Nanobody design against a bacterial GntR family transcriptional regulator

A glutamine on one helix of the target, a bacterial GntR family transcriptional regulator, is the most distinctive residue of this site: both the framework and the loops of the starting nanobody gather around it. All structures and binding outcomes here are computational estimates, and none has been measured.

Target sequence: MLLNISHVDGVPIYFQIAREIKHSIAVGSLRPGEQLPSVREIAAQITVNPNTVAKAYRELEAEGIVETRRGTGTFVSEQRVAISREERAQMVGKLIDRALDEANHLRMDKSELKRLFLERIRAFKRESEENREAGK

Starting nanobody: QVQLQESGGGLVQPGGSLRLSCAASGTRPIFFLMGWYRQAPGKERELVASIFSTGLTKYAESVEGRFTISRDNVKNTLYLQMNSLKPEDTAMYYCRDTLSGSWGQGTQVTVSS

Predicted starting complex, target first:
Amino acid sequence: MLLNISHVDGVPIYFQIAREIKHSIAVGSLRPGEQLPSVREIAAQITVNPNTVAKAYRELEAEGIVETRRGTGTFVSEQRVAISREERAQMVGKLIDRALDEANHLRMDKSELKRLFLERIRAFKRESEENREAGK
Amino acid sequence: QVQLQESGGGLVQPGGSLRLSCAASGTRPIFFLMGWYRQAPGKERELVASIFSTGLTKYAESVEGRFTISRDNVKNTLYLQMNSLKPEDTAMYYCRDTLSGSWGQGTQVTVSS
């Protein structure tokens, strides 16, 4: 179960929003070149101050993850952003932890889990070969 | 093109429970930010709950503690578990994909003794 957006242990809300957007890009929910919802649309959807969402967008722009096109909106960067190896591992690791938590609730043993993960990794390699990484 | 279809509404007594489902289809494997909205007769549509692709959630104060939004990324399905239902929860319930702006057709929830 995931937590509500809130001030938790000094983690600012704008940071949580920025992290959610980075994560969404990593998992394919947001694609390169795609327009993000407006600051006001997100602020309304999660009932936070629009300035908080605007700060998240500015932080993402400073990192090169998104770009603002004057009069049009904010877009996921077309350019592949260099996310550190450790940051990528942390992002994927959190998703794996959630999968392992679910597997624990379903009482899957380690050998079944290992077989499942290897199967999924094999499928991942096929999708990577077909992926339109450069301009598709 | 994102298409959304709600189900699970119905008539229930106060204190009862319902689970709404929103089946999503399209070319996108995982949605960015989705939500449940509701609209009572004569009122404007209001946000009930929202959820990011990672499962981070936000609830309207009127439903916090009673409703639980969740999603199944494998089935591309959004859920709203509604417990301790009150007559004030009577409304047409809609799911929405924020990125596309798409809405479902809605499912009626009626809480009446």

Numbering runs sequentially along each chain and follows no antibody scheme. The glutamine is target Q45, which hydrogen bonds with binder Y37, S50 and T98. Nearby, binder F32 sits in a largely hydrophobic patch formed by target I21, S24, L30, P37 and I42. Each round makes replacements in the template, meaning the best nanobody so far, and is judged against it.

If K58I+L99Y is introduced in round 1, the predicted verdict for binding is impairment. In the template, K58 in CDR2 rests against target I46, and L99 in CDR3 against target L30 and P37. The variant cannot be placed reliably on the target, so its contacts are unknown and neither replacement can be singled out. The template stays.

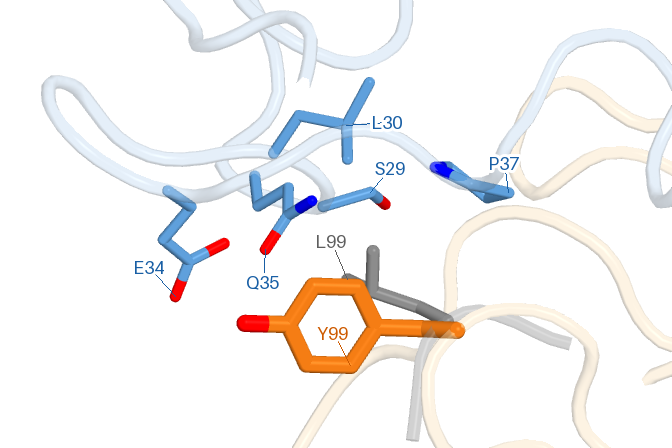
L99Y is shown with the old side chain in gray, the new one in orange, and target residues including L30, E34 and P37 in blue. These views use one predicted model apiece and draw its polar contacts as dashes; some don't hold up in repeat predictions, and the text doesn't count them.

Variant L56V+T57N, in round 2, is predicted to lower affinity and is dropped. Binder T57 pairs its backbone with target L3 and I5 and hydrogen bonds to target N4, whereas N57 only grazes L3. V56 still lies along this target segment but no longer reaches target E20 as L56 does. Binder Y37 also loses target Q45, and binder E64 loses target N4. Loosening this edge of CDR2 may shift the whole nanobody.

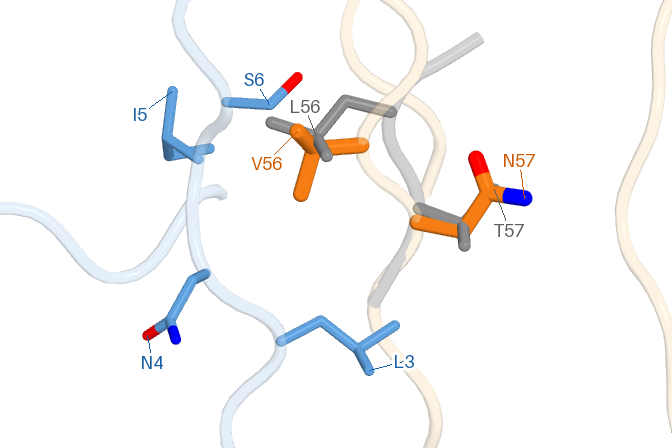
L56V+T57N is shown beside target L3, N4 and I5, with the old binder laid onto the new pose.

Under P29E+Y59H, in round 3, modelled binding is better, and the variant becomes the template. Before and after, binder position 29 only brushes target R31, and position 59 only brushes target N4. Contacts shift around target S29, which gains a hydrogen bond from binder S53 and packing from I30 and F32, but loses its bond to the I30 backbone. Binder Y37 stops packing against target Q45. The replaced residues' own contacts do not explain the gain.

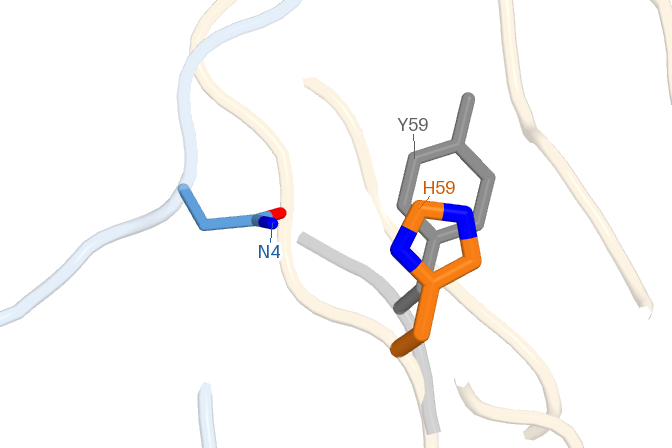
Y59H is shown next to target N4.

If R28K+G35T is introduced in round 4, binding is expected to weaken. Like R28, K28 forms a salt bridge with target E34 and a hydrogen bond to the backbone of target S29, and it packs against target R31, where the arginine brings a like charge close. T35 adds a hydrogen bond to target Q45, which glycine hardly reaches. These favorable-looking contacts leave the loss unexplained, and the template is unchanged.

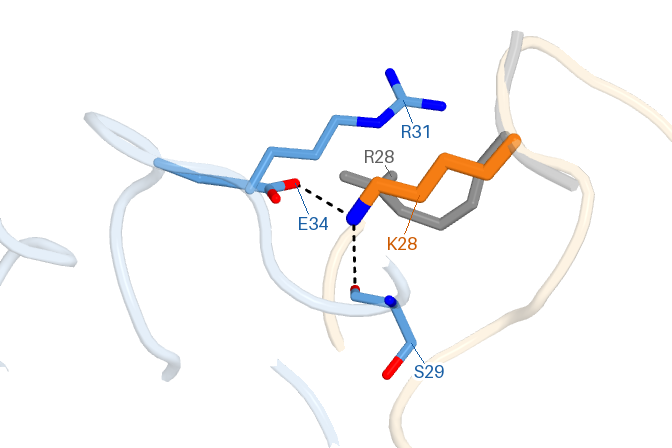
R28K is shown among target S29, R31 and E34.

Variant I30T+F52Y, in round 5, is predicted to lower affinity sharply and is discarded. Template I30 leans on target S29, while F52 lies against target E20 and I46. No dependable pose emerges for the variant. An added hydroxyl at position 52 could be costly to bury, but its effect cannot be separated from that of the smaller, more polar T30.

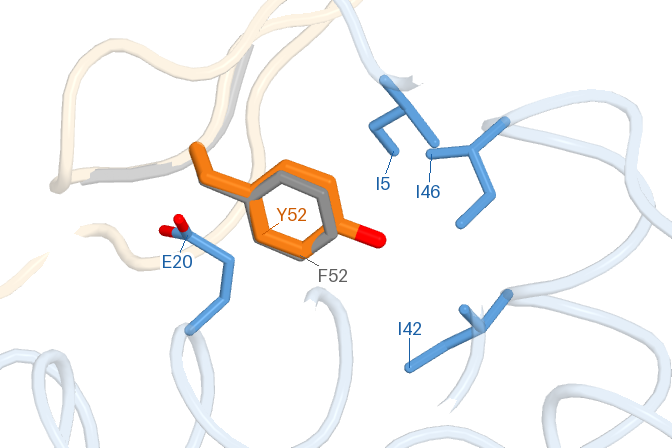
F52Y is laid onto the earlier pose near target I5, E20, I42 and I46.

Under S53I+H59Y, in round 6, computed binding is far worse, and the template stands. Binder S53 hydrogen bonds to target S24 and S29, while H59 scarcely meets target N4. The variant's placement is uncertain. Y59 merely restores the starting residue, whereas isoleucine removes a hydroxyl from between two target serines, a plausible cost that is not tested alone.

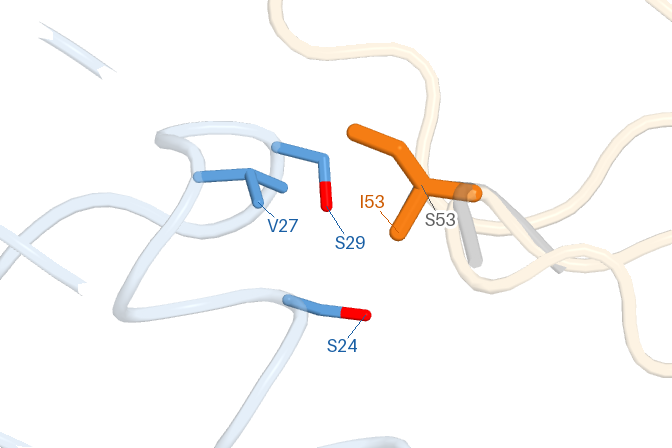
S53I is overlaid on the earlier pose beside target S24, V27 and S29.

If I30Q+F32Y+L33Q is introduced in round 7, the predicted result is severe impairment. In the template, I30 touches target S29, F32 fills the patch around target I21, L30 and I42, and L33 lies against target Q45. Every replacement adds polarity to CDR1, which probably suits this greasy surface poorly, although there is no trustworthy pose to confirm it. None is kept.

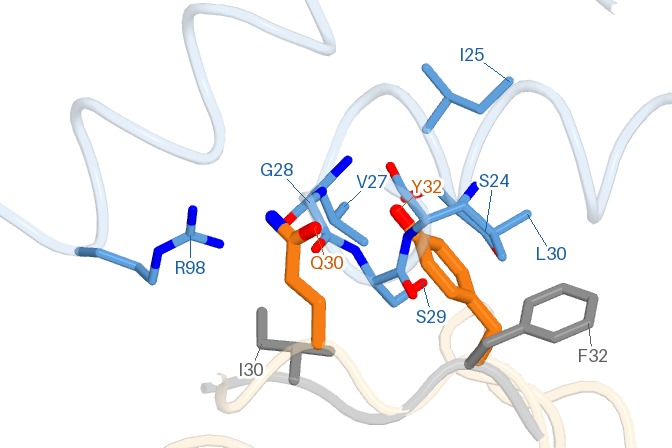
I30Q+F32Y is laid onto the earlier pose near target S24, V27, S29 and L30.

Variant G55Q+L99P, in round 8, is modelled as strongly affinity-lowering and is set aside. Q55 gains packing against target L2, which G55 only skims. P99, however, gives up the leucine's contact with target L30 and hardly reaches P37. Proline's short reach and constrained backbone may be responsible, though losing a flexible glycine from CDR2 could also matter.

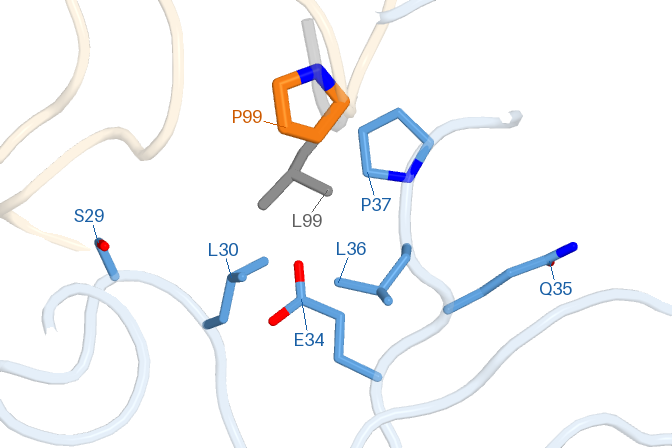
L99P is shown with target L30, E34 and P37.

Under S53F+T54H+L99F, in round 9, predicted binding is much worse, so the template remains. Rings replace S53, which bonds to target S24 and S29, T54, which bonds to target E20 and touches H23, and L99, which covers target L30 and P37. Crowding is a reasonable guess, but the variant yields no credible complex in which to locate it.

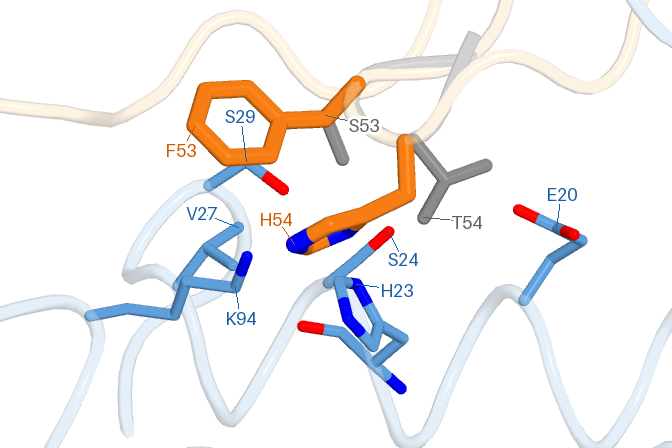
S53F+T54H is superimposed on the earlier pose near target E20, H23, S24 and S29.

If F31L+T54S is introduced in round 10, the computed verdict is improved binding, and both replacements enter the template. Binder position 31 stays marginal to target S29. S54 keeps the hydrogen bond to target E20 and the contact with H23, gives up packing on E20, and adds a backbone hydrogen bond to target R98. Binder S50 gains a bond to target Q45, and binder S53 trades target S29 for H23. Target S29 also loses packing from binder I30 and F32 but regains the I30 backbone bond. The smaller serine may let CDR2 settle differently, though L31 could contribute.

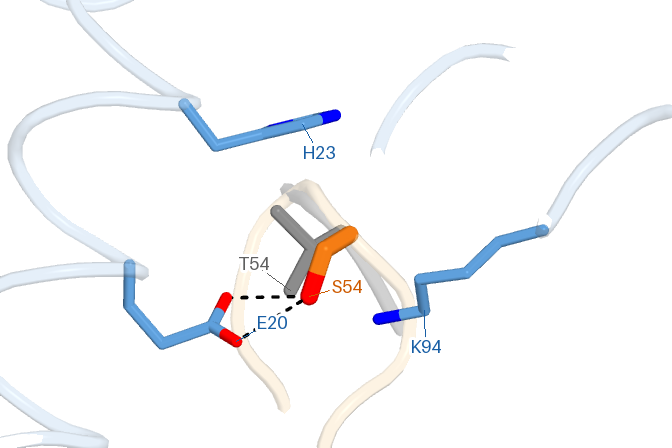
T54S is shown beside target E20, H23 and K94.

Variant F52W+K58F+R96K, in round 11, is predicted to roughly preserve affinity and is not adopted. W52 retains target E20 and I46 and also reaches I42. F58 packs against target I46 and T47 but lacks the lysine's hydrogen bonds to their backbone. K96 loses the arginine's salt bridge with target E41, and binder S50 loses a bond to target Q45. Added packing may offset the lost polar contacts.

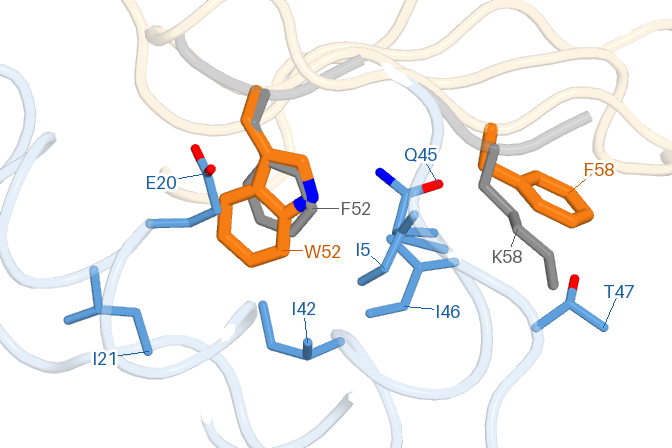
F52W+K58F is shown among target E20, I42, I46 and T47.

Under S53F+K58N, in round 12, binding is expected to be far worse, and neither replacement is retained. Template S53 bonds to target H23 and S24, while K58 lies along target I5 and I46 and bonds to the backbone of I46 and T47. The variant finds no convincing position. Phenylalanine lacks the hydroxyl and asparagine lacks the reach, so either could be at fault.

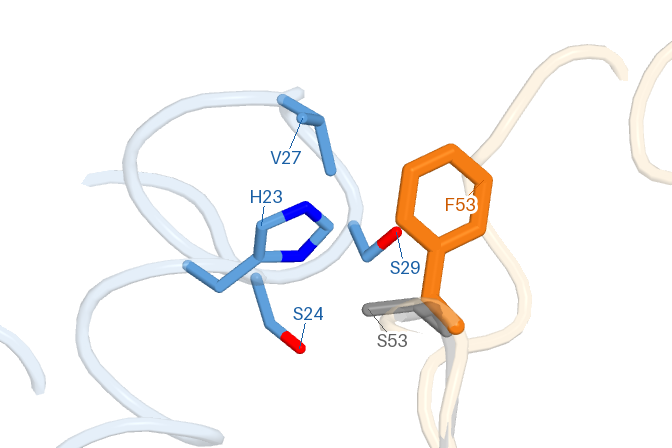
S53F is laid onto the earlier pose beside target H23, S24 and S29.

If M34L+S53T+L99M is introduced in round 13, binding is predicted to improve, and this variant becomes the template. T53 keeps a hydroxyl, bonding to target S24 and now S29 in place of H23, and also packs against S29. M99 holds target L30 and P37 and extends to E34. Binder position 34 remains at the fringe of target Q45, while binder I30 loses target V27 and binder E64 loses target N4. The extra packing may outweigh those losses, but no replacement is isolated.

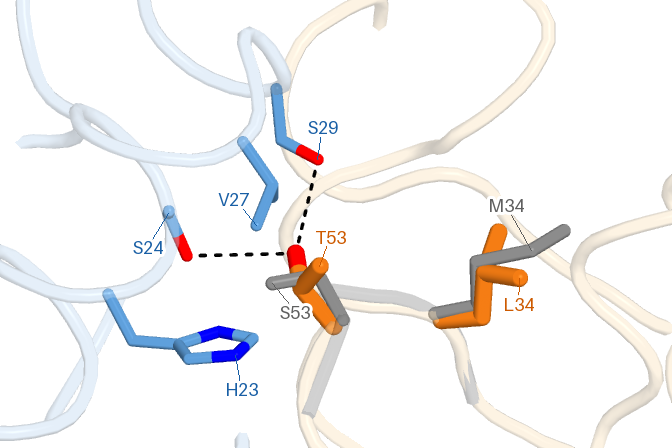
M34L+S53T is shown with target H23, S24, V27 and S29.

Variant F52M+R96G, in round 14, is computed to lower affinity greatly and is rejected. It removes the F52 ring from target E20 and I46, along with the R96 side chain that pairs with target E41 and bonds to Q45. Either loss could matter, and the modelled complex is too uncertain to tell them apart.

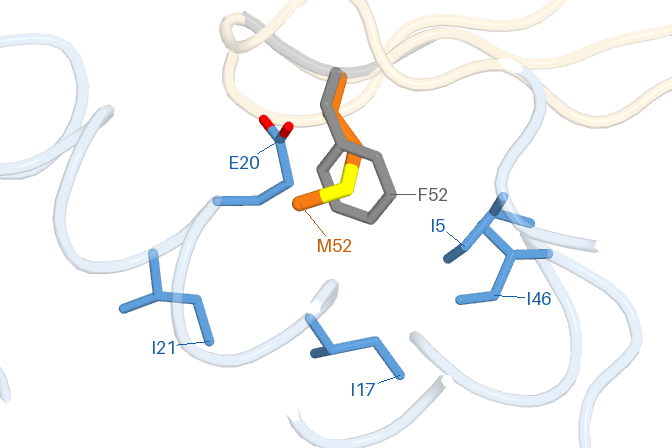
F52M is overlaid on the earlier pose near target E20, I21 and I46.

Under R28Q+F52H+S54Y, in round 15, predicted binding is far worse, and the template holds. Template R28 sits near the like charge of target R31, F52 covers target E20 and I46, and S54 bonds to target E20, K94 and R98. The variant has no reliable pose. Any relief of repulsion may be outweighed by a polar ring at position 52 or by bulk at 54.

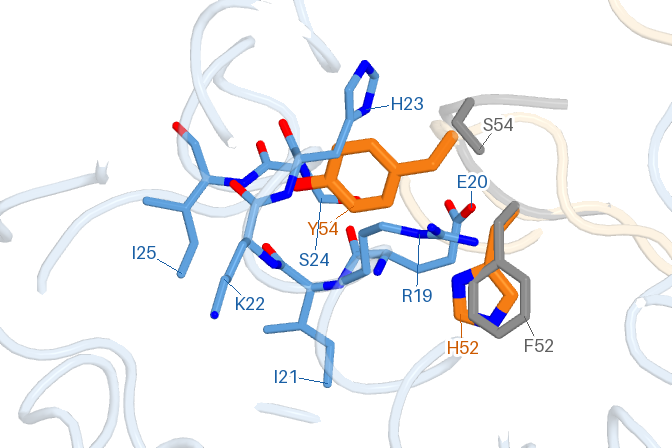
F52H+S54Y is laid onto the earlier pose near target E20, I21, H23 and S24.

The best design overall is the round 13 template, carrying P29E+F31L+M34L+S53T+T54S+Y59H+L99M. It is predicted to bind far better than the starting nanobody, with moderate confidence in the modelled interface.

Final nanobody: QVQLQESGGGLVQPGGSLRLSCAASGTREILFLLGWYRQAPGKERELVASIFTSGLTKHAESVEGRFTISRDNVKNTLYLQMNSLKPEDTAMYYCRDTMSGSWGQGTQVTVSS

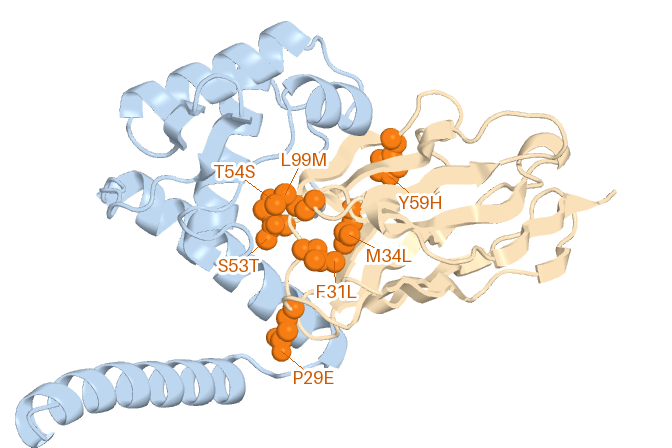
The whole final complex is shown with the target in pale blue, the binder in pale orange, and side chains that differ from the start as orange spheres.

The predictions favor a binder with hydrophobic anchors bordered by small hydrogen-bonding residues. The anchors are F32 in the patch around target I21, L30 and I42, phenylalanine or perhaps tryptophan at 52 against target I46, and methionine or leucine at 99 over target L30 and P37. Serine or threonine suits binder positions 53 and 54, facing target E20, H23, S24 and S29. The best design also keeps T57 paired with the backbone of target L3 and I5, K58 along target I46, and Y37, S50, R96 and T98 around target Q45. The predictions disfavor bulky residues at 53 and 54, rings at 99, tyrosine, histidine or methionine at 52, added polarity across 30, 32 and 33, and disturbance of the pairing at 57. Because every round combines replacements, these preferences for individual positions remain inferences.